The target is a DUF493 domain-containing protein from a Bdellovibrionales bacterium, and the sequence shown may be just one domain of it. Its site spans helices, strands and the C-terminal tail, mixing hydrophobic side chains with charged ones and exposed backbone.

Target sequence: MSEEDSANIERLKALLESNHDFPTKYMFKFIVPQTKEREVKNIFPYENVRMNFSKRGKYISITVELLMESSEAVLEVYKAAQSIEGLIAL

The binder was a nanobody, numbered here sequentially along its chain.

Starting sequence: QVQLQESGGGLVQPGGSLRLSCAASGSISSLLAIGWYRQVPGKERELVATINRYGITSFADSARGRFTISRGNAKNTVYLQMNNLKPEDTAVYYCWSAKSFDPDDSTWGQGTQVTVSS

Structure prediction before any mutation:
Amino acid sequence: MSEEDSANIERLKALLESNHDFPTKYMFKFIVPQTKEREVKNIFPYENVRMNFSKRGKYISITVELLMESSEAVLEVYKAAQSIEGLIAL
Amino acid sequence: QVQLQESGGGLVQPGGSLRLSCAASGSISSLLAIGWYRQVPGKERELVATINRYGITSFADSARGRFTISRGNAKNTVYLQMNNLKPEDTAVYYCWSAKSFDPDDSTWGQGTQVTVSS
């Protein structure tokens, strides 16, 4: 499990670096259950986070654009986001 | 339009494994994420696992550590490897995809039954 996760992380780093010249503005897009709004804001406490509720109100789509210094910084955001139950990264 | 077709469901004993496949066709280059939900009769569909266009994965707590999700080399197929299956994993598993940031703008497959029976 953790070795597979480590190999996946290295592959993701390589992908990010092949598609981006860091530092770069990077747009994060997530979908979360509406009950997880606070947890998302805890990841981005000082950022302007755009949130849109689904038609039925069960889910929130989230957009935040950040200047990311490195692929490692991007992965740290995804790691924090992945701790949120029911979160989908887009 | 995107079409999703699941396969790989079946009957398995507790502790066993199954590999689900989801074949995507149509306008697949615009998909933001593909993944799996499951539904037990009488309950809402619940997230199991997703993988986005960058390979970032997400898992429900019930699946974390036991299931893995991956894309095939052709990128048209997404696999859910389910290990150490338990009776509570019994459900209809639906392939799901998102093509926009609107959570209501999703595509679903027809579903494949997974039964874990002691």

All structures and binding outcomes below are computed predictions, with no affinity measurements behind them.

At the start, the binder's L47, T50 and W96 surrounded target I88, while its L32, N52 and F101 met the target's last residue, L90. CDR2 reached target Y78 and Q82, CDR3 lay against target K29, I31, S54 and K55, and framework E44 formed a salt bridge with target K58. Each variant was built on the best design so far, called the reference, and compared with it.

The first replacement, G55E in CDR2, improved predicted binding. Glycine had only grazed target L12, whereas glutamate formed a salt bridge with target R11 and lay against L15. Binder Y54 also gained contact with target N19. Pairing a negative charge with the helix's arginine probably helped, and this variant became the reference.

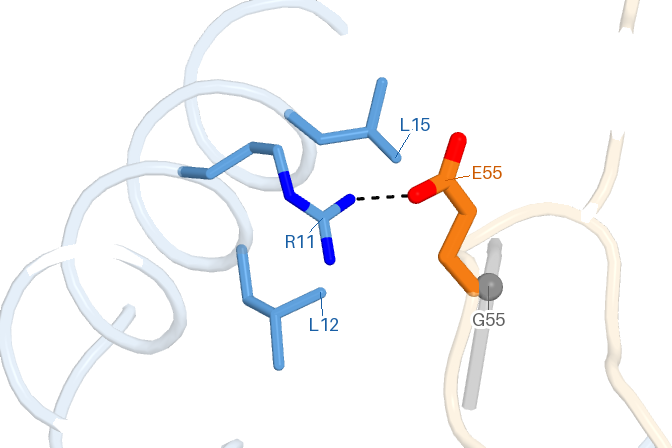
G55E beside target R11, L12 and L15, with the old side chain in gray, the new one in orange and target residues in blue. Here and below, any dashes link polar atoms that lie close in one sampled model; the description keeps to bonds found in a majority of the models.

Combining T50V and I56Y in CDR2 reduced predicted binding. Valine still met target I88, and tyrosine extended the isoleucine's contact with target Y78 to N8 and A89. However, binder E55 lost its salt bridge and T57 its backbone hydrogen bond to target Q82. The large ring may have displaced the loop, though neither replacement was tested alone.

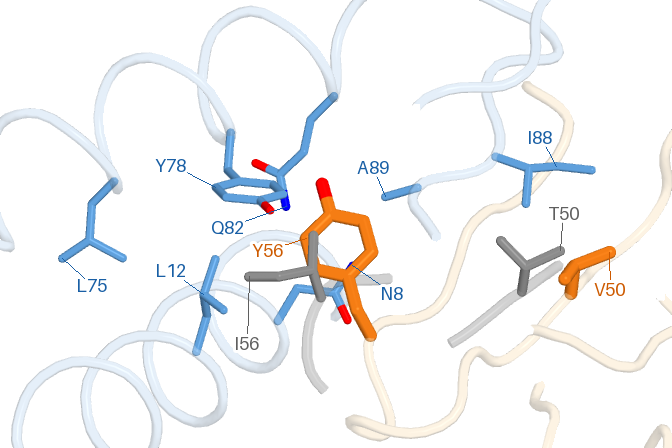
I56Y and T50V with target N8, Y78, Q82, I88 and A89.

With N52L in CDR2, predicted binding was greatly reduced. Asparagine had rested against target A89 and L90, but the leucine variant could not be placed reliably on the target. Since leucine is similar in size, the loss of the polar amide may have mattered.

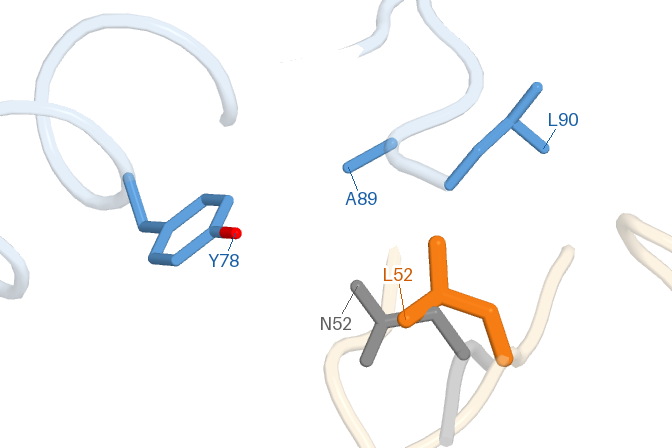
N52L with target Y78, A89 and L90.

S58F in CDR2, together with A98I in CDR3, left predicted binding essentially unchanged. Phenylalanine traded the serine's hydrogen bond to the target L87 backbone for packing against Y78, A81, Q82, L87 and A89. Isoleucine, like alanine before it, hardly reached the target. Binder Y54 and E55 lost helix contacts, perhaps offsetting the new packing, and the reference stayed.

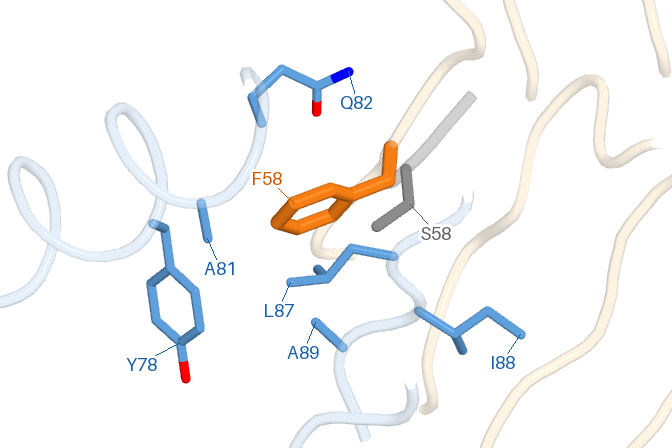
S58F with target Y78, A81, Q82, L87 and A89.

After P103V in CDR3, predicted binding was also about the same. Valine kept the proline's contacts with target I31 and Y59 but not S54 and S61, while binder D102 gained target K55. Proline's rigid ring seemed dispensable, but valine was not adopted.

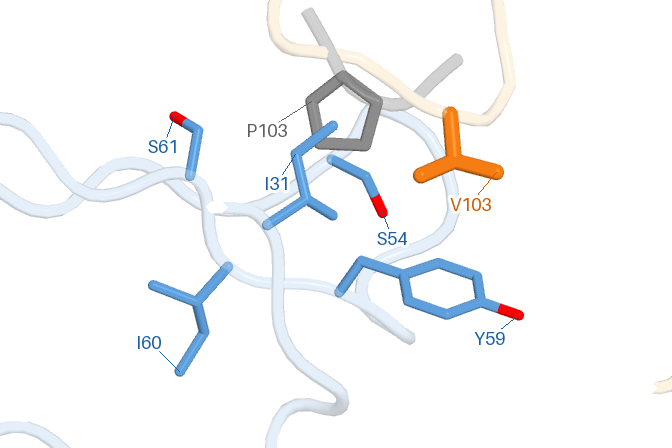
P103V with target I31, S54, Y59 and S61.

The conservative replacement I56L reduced predicted binding. Both isomers touched target Y78, yet binder L47 lost target I88, and binder Y54 exchanged target L16 and N19 for L12. Leucine branches farther from the backbone than isoleucine, a difference in shape that may have shifted how the binder sat.

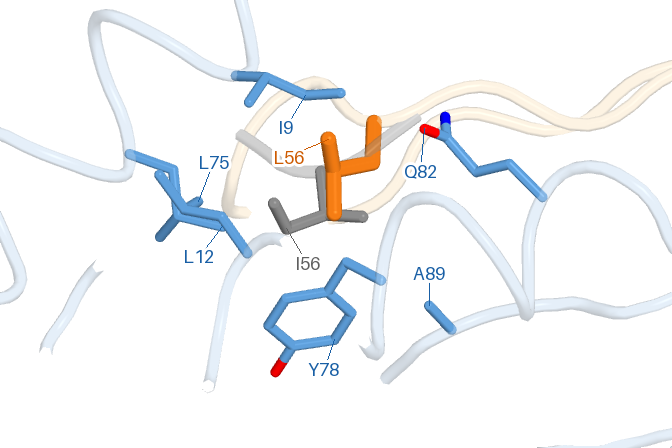
I56L with target L12, Y78, Q82 and A89.

N52H likewise reduced predicted binding. Histidine kept the contacts with target A89 and L90 and added a hydrogen bond to the L90 backbone, while binder P103 lost target S54. These contacts do not readily explain the decline, though the ring may fit less comfortably than an amide.

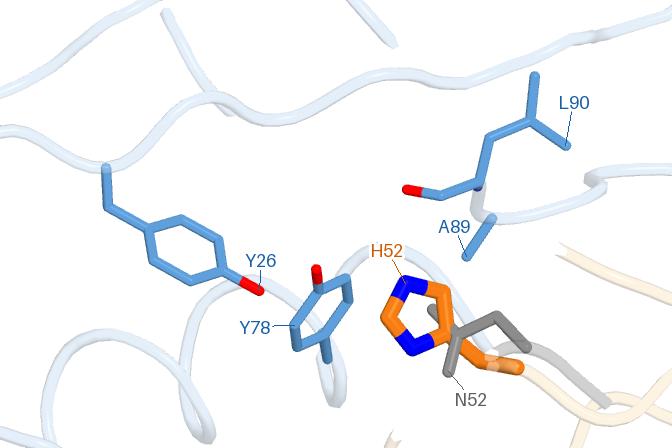
N52H with target Y26, Y78, A89 and L90.

For the CDR2 pair T50L and Y54F, predicted binding was sharply reduced, and no dependable complex emerged. Threonine had touched target I88, while tyrosine had lain against target L16 and N19 and hydrogen bonded to H20. Crowding near I88 or loss of the tyrosine hydroxyl could be responsible, but the pair cannot separate the two.

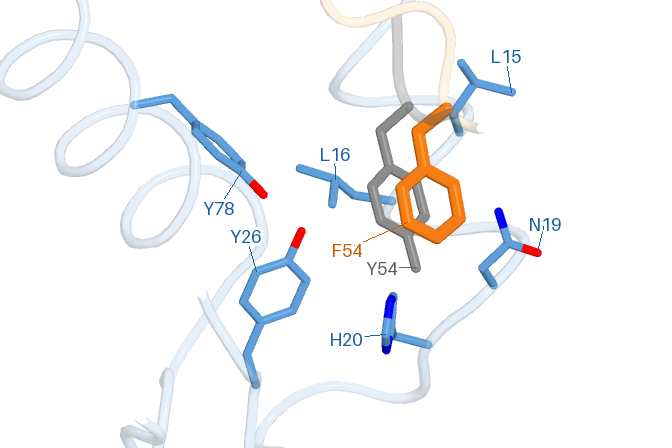
Y54F with target L15, L16, N19 and H20.

When L32E in CDR1 was combined with E55M, predicted binding was greatly reduced. Glutamate still met target L90, but put a charge beside that hydrophobic side chain and possibly near the chain's terminal carboxylate. Methionine gave up the salt bridge and only brushed target R11, and binder Y54 lost target L16 and N19. Either replacement could have contributed.

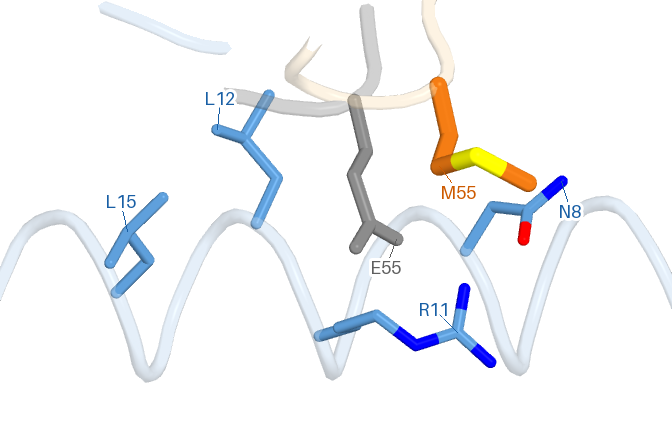
E55M with target N8, R11, L12 and L15.

A variant carrying L32E, Y54R, E55G and S58N had reduced predicted binding. Arginine left the tyrosine's partners to hydrogen bond with target Y26 and the backbones of M27 and L90. Glycine gave up the bridge to target R11, asparagine lost the serine's bond to target L87, and glutamate again sat against target L90. The arginine's new bonds apparently did not make up for the other changes.

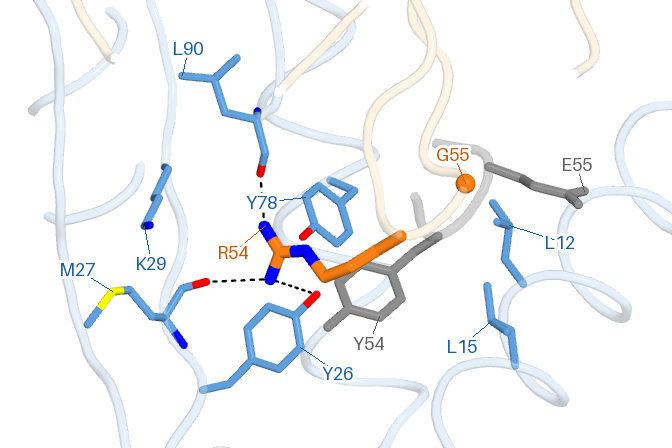
Y54R and E55G with target L12, L15, Y26, M27 and L90.

I56L with S58A also reduced predicted binding. Leucine touched target L12 as well as Y78, while alanine met target I88 but lacked the hydroxyl that had bonded to L87. Binder L47 again lost target I88. Because I56L alone had behaved similarly, this says little about alanine.

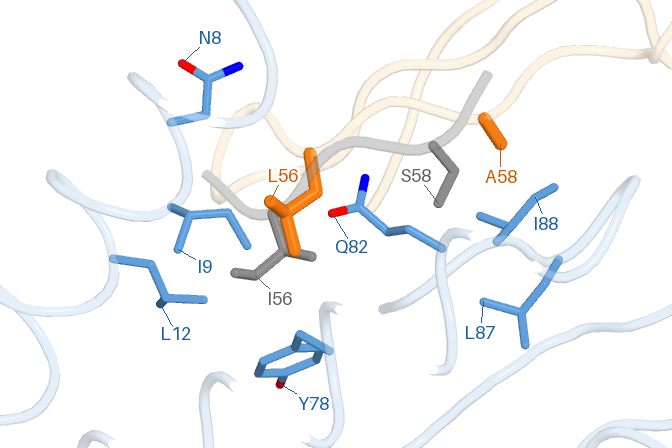
I56L and S58A with target L12, Y78, L87 and I88.

Pairing N52Y with W96I in CDR3 greatly reduced predicted binding and left the binder's position uncertain. Asparagine had met target A89 and L90, and tryptophan had covered target I88. More bulk at the first position or less at the second could have spoiled the fit around the target's tail.

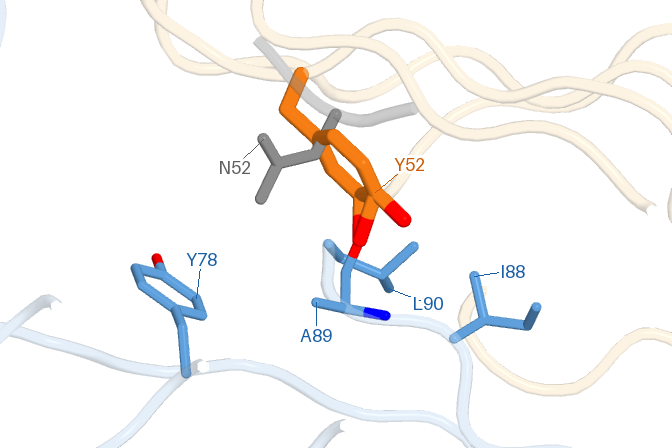
N52Y with target Y78, I88, A89 and L90.

L32P together with Y54M improved predicted binding. Proline kept the leucine's contact with target L90. Methionine lost the tyrosine's hydrogen bond to target H20, but kept L16 and N19 and added L15. A flexible, nonpolar chain may suit this leucine-rich helix face, and proline may stiffen CDR1, although their shares are unknown. Both entered the new reference.

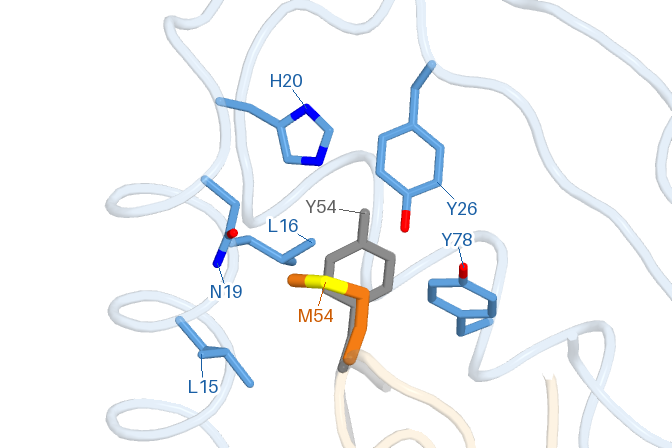
Y54M with target L15, L16, N19 and H20.

The combination of E55G, I56V and T57L in CDR2 with P103A in CDR3 improved predicted binding further. Glycine surrendered the salt bridge, but binder M54 gained a backbone hydrogen bond to target R11 and contact with Y78. Valine touched target L12 and A89 as well as Y78, and leucine preserved the threonine's backbone bond to target Q82. Alanine, which has the backbone NH that proline lacks, kept target I31 and made a backbone bond with S61. Framework Y37 also reached target I88.

Smaller side chains may have let the loops settle closer, making the earlier salt bridge unnecessary. No single replacement can be credited, and all four were carried into the reference.

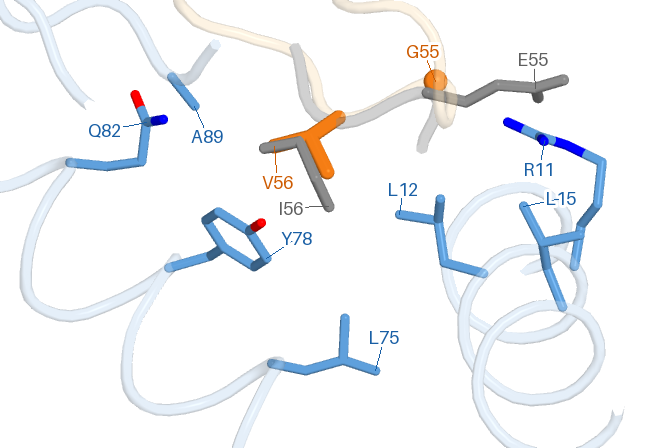
I56V and E55G with target R11, L12, L15, Y78 and A89.

Predicted binding was effectively unchanged by S106E in CDR3. Neither serine nor glutamate made lasting contact with the target, so the charge had no evident partner. It was not kept.

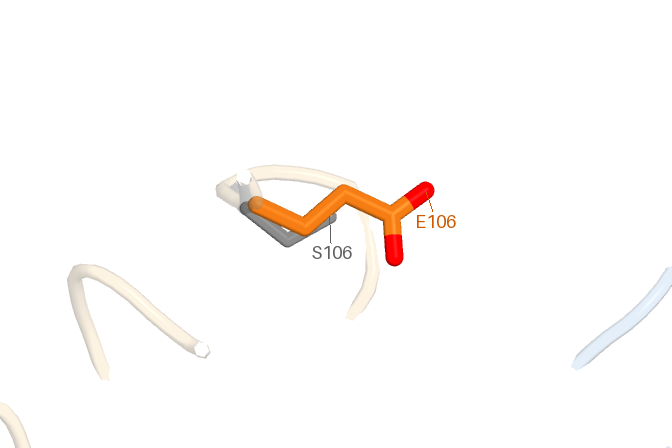
S106E, with no target residue close enough to be drawn.

With V56L and A103G, predicted binding was reduced. Leucine kept target Y78 and gained Q82, but lost the valine's contacts with L12 and A89. Glycine only skimmed target I31 and S61, losing the alanine's packing and backbone bond. The result fits the earlier leucine variants at position 56, though glycine may also have loosened CDR3.

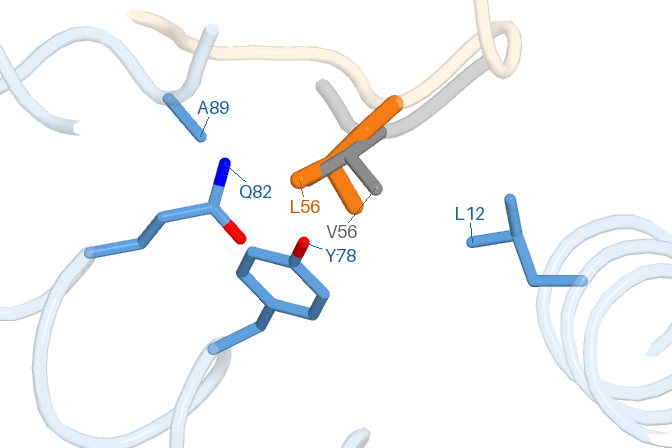
V56L with target L12, Y78, Q82 and A89.

P32A combined with F101L in CDR3 reduced predicted binding too. Alanine, like proline in this reference, scarcely touched target L90. Leucine retained the phenylalanine's contacts with target K29 and L90, but the backbone bonds from binder positions 101 and 103 to target S61 disappeared. The aromatic ring may help hold CDR3 against the strand, although losing proline could also have mattered.

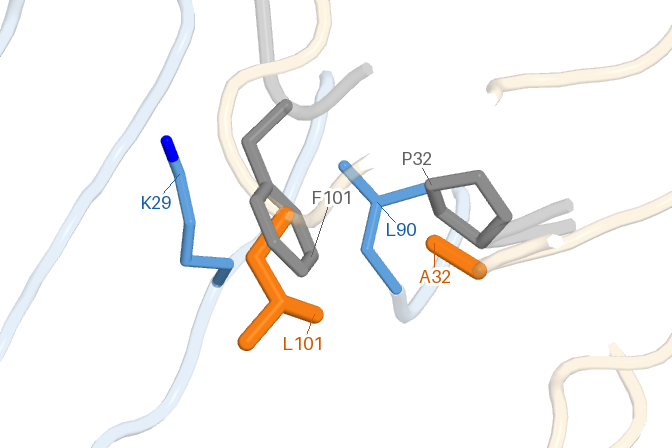
F101L and P32A with target K29 and L90.

For T50I, W96F, D102L and D104H together, predicted binding was greatly reduced, with no trustworthy placement of the binder. In the reference, T50 and W96 had flanked target I88, D102 had grazed target S61, and D104 had lain against target S54 and K55, bonding to the K55 backbone. Reshaping the contacts with I88 or removing negative charges near the lysine could each explain the result.

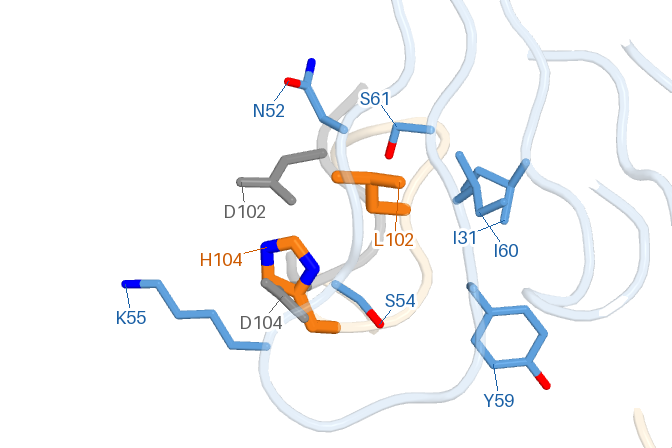
D104H and D102L, laid onto the reference's pose, with target I31, S54, K55, Y59 and S61.

N52W greatly reduced predicted binding as well. Asparagine had packed against target L90 and hydrogen bonded to its backbone, whereas the tryptophan variant yielded no convincing complex. The indole was probably too large for this spot.

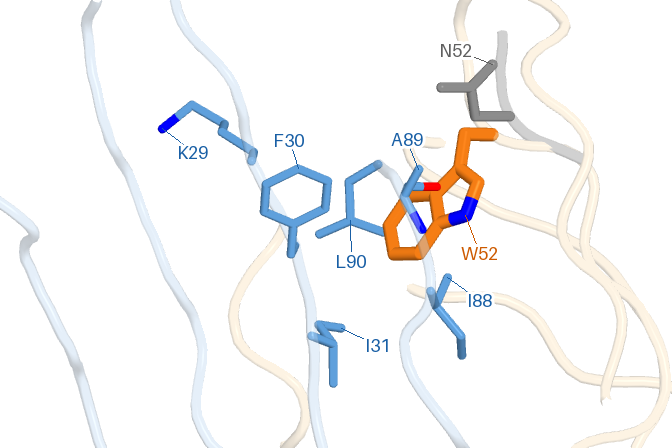
N52W, laid onto the reference's pose, with target K29, I31, I88, A89 and L90.

The best design overall carried L32P, Y54M, I56V, T57L and P103A, with position 55 back at its original glycine. Its predicted binding was greatly improved over the start, and its interface was modelled with confidence.

Final sequence: QVQLQESGGGLVQPGGSLRLSCAASGSISSLPAIGWYRQVPGKERELVATINRMGVLSFADSARGRFTISRGNAKNTVYLQMNNLKPEDTAVYYCWSAKSFDADDSTWGQGTQVTVSS

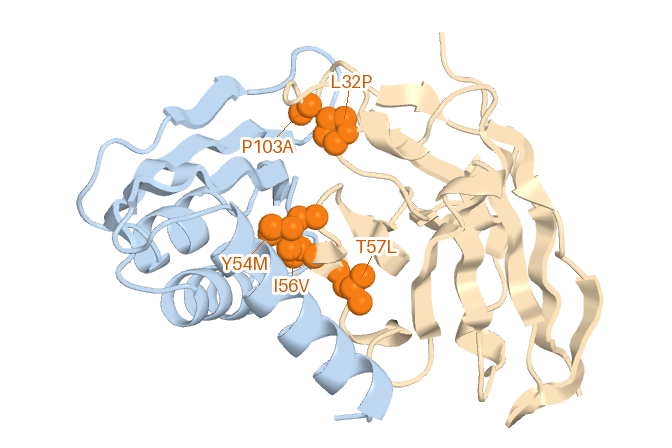
The final complex, with the target in pale blue, the binder in pale orange and side chains that differ from the start as orange spheres.

The predictions favor a binder that closely fits this target's C-terminal tail. Binder Y37, L47, T50 and W96 surrounded target I88, while N52 and F101 met target L90. Small, polar asparagine was preferred at position 52 over every alternative tried. Variants enlarging T50 or shrinking W96 fared badly, as did those with glutamate at 32, though always alongside other replacements.

Against the target's helices, the favored combination was flexible, hydrophobic methionine at binder position 54 and a compact, beta-branched residue at 56, where leucine and tyrosine appear best avoided. Glutamate at 55 helped the starting loop, apparently through target R11, but glycine served in the remodelled one. Along the target's strands and adjoining loop, the predictions favor keeping aromatic F101, small A103 and their backbone bonds to target S61, with binder D104 and E44 beside target K55 and K58. Added bulk or extra contacts alone were no guarantee of better predicted binding.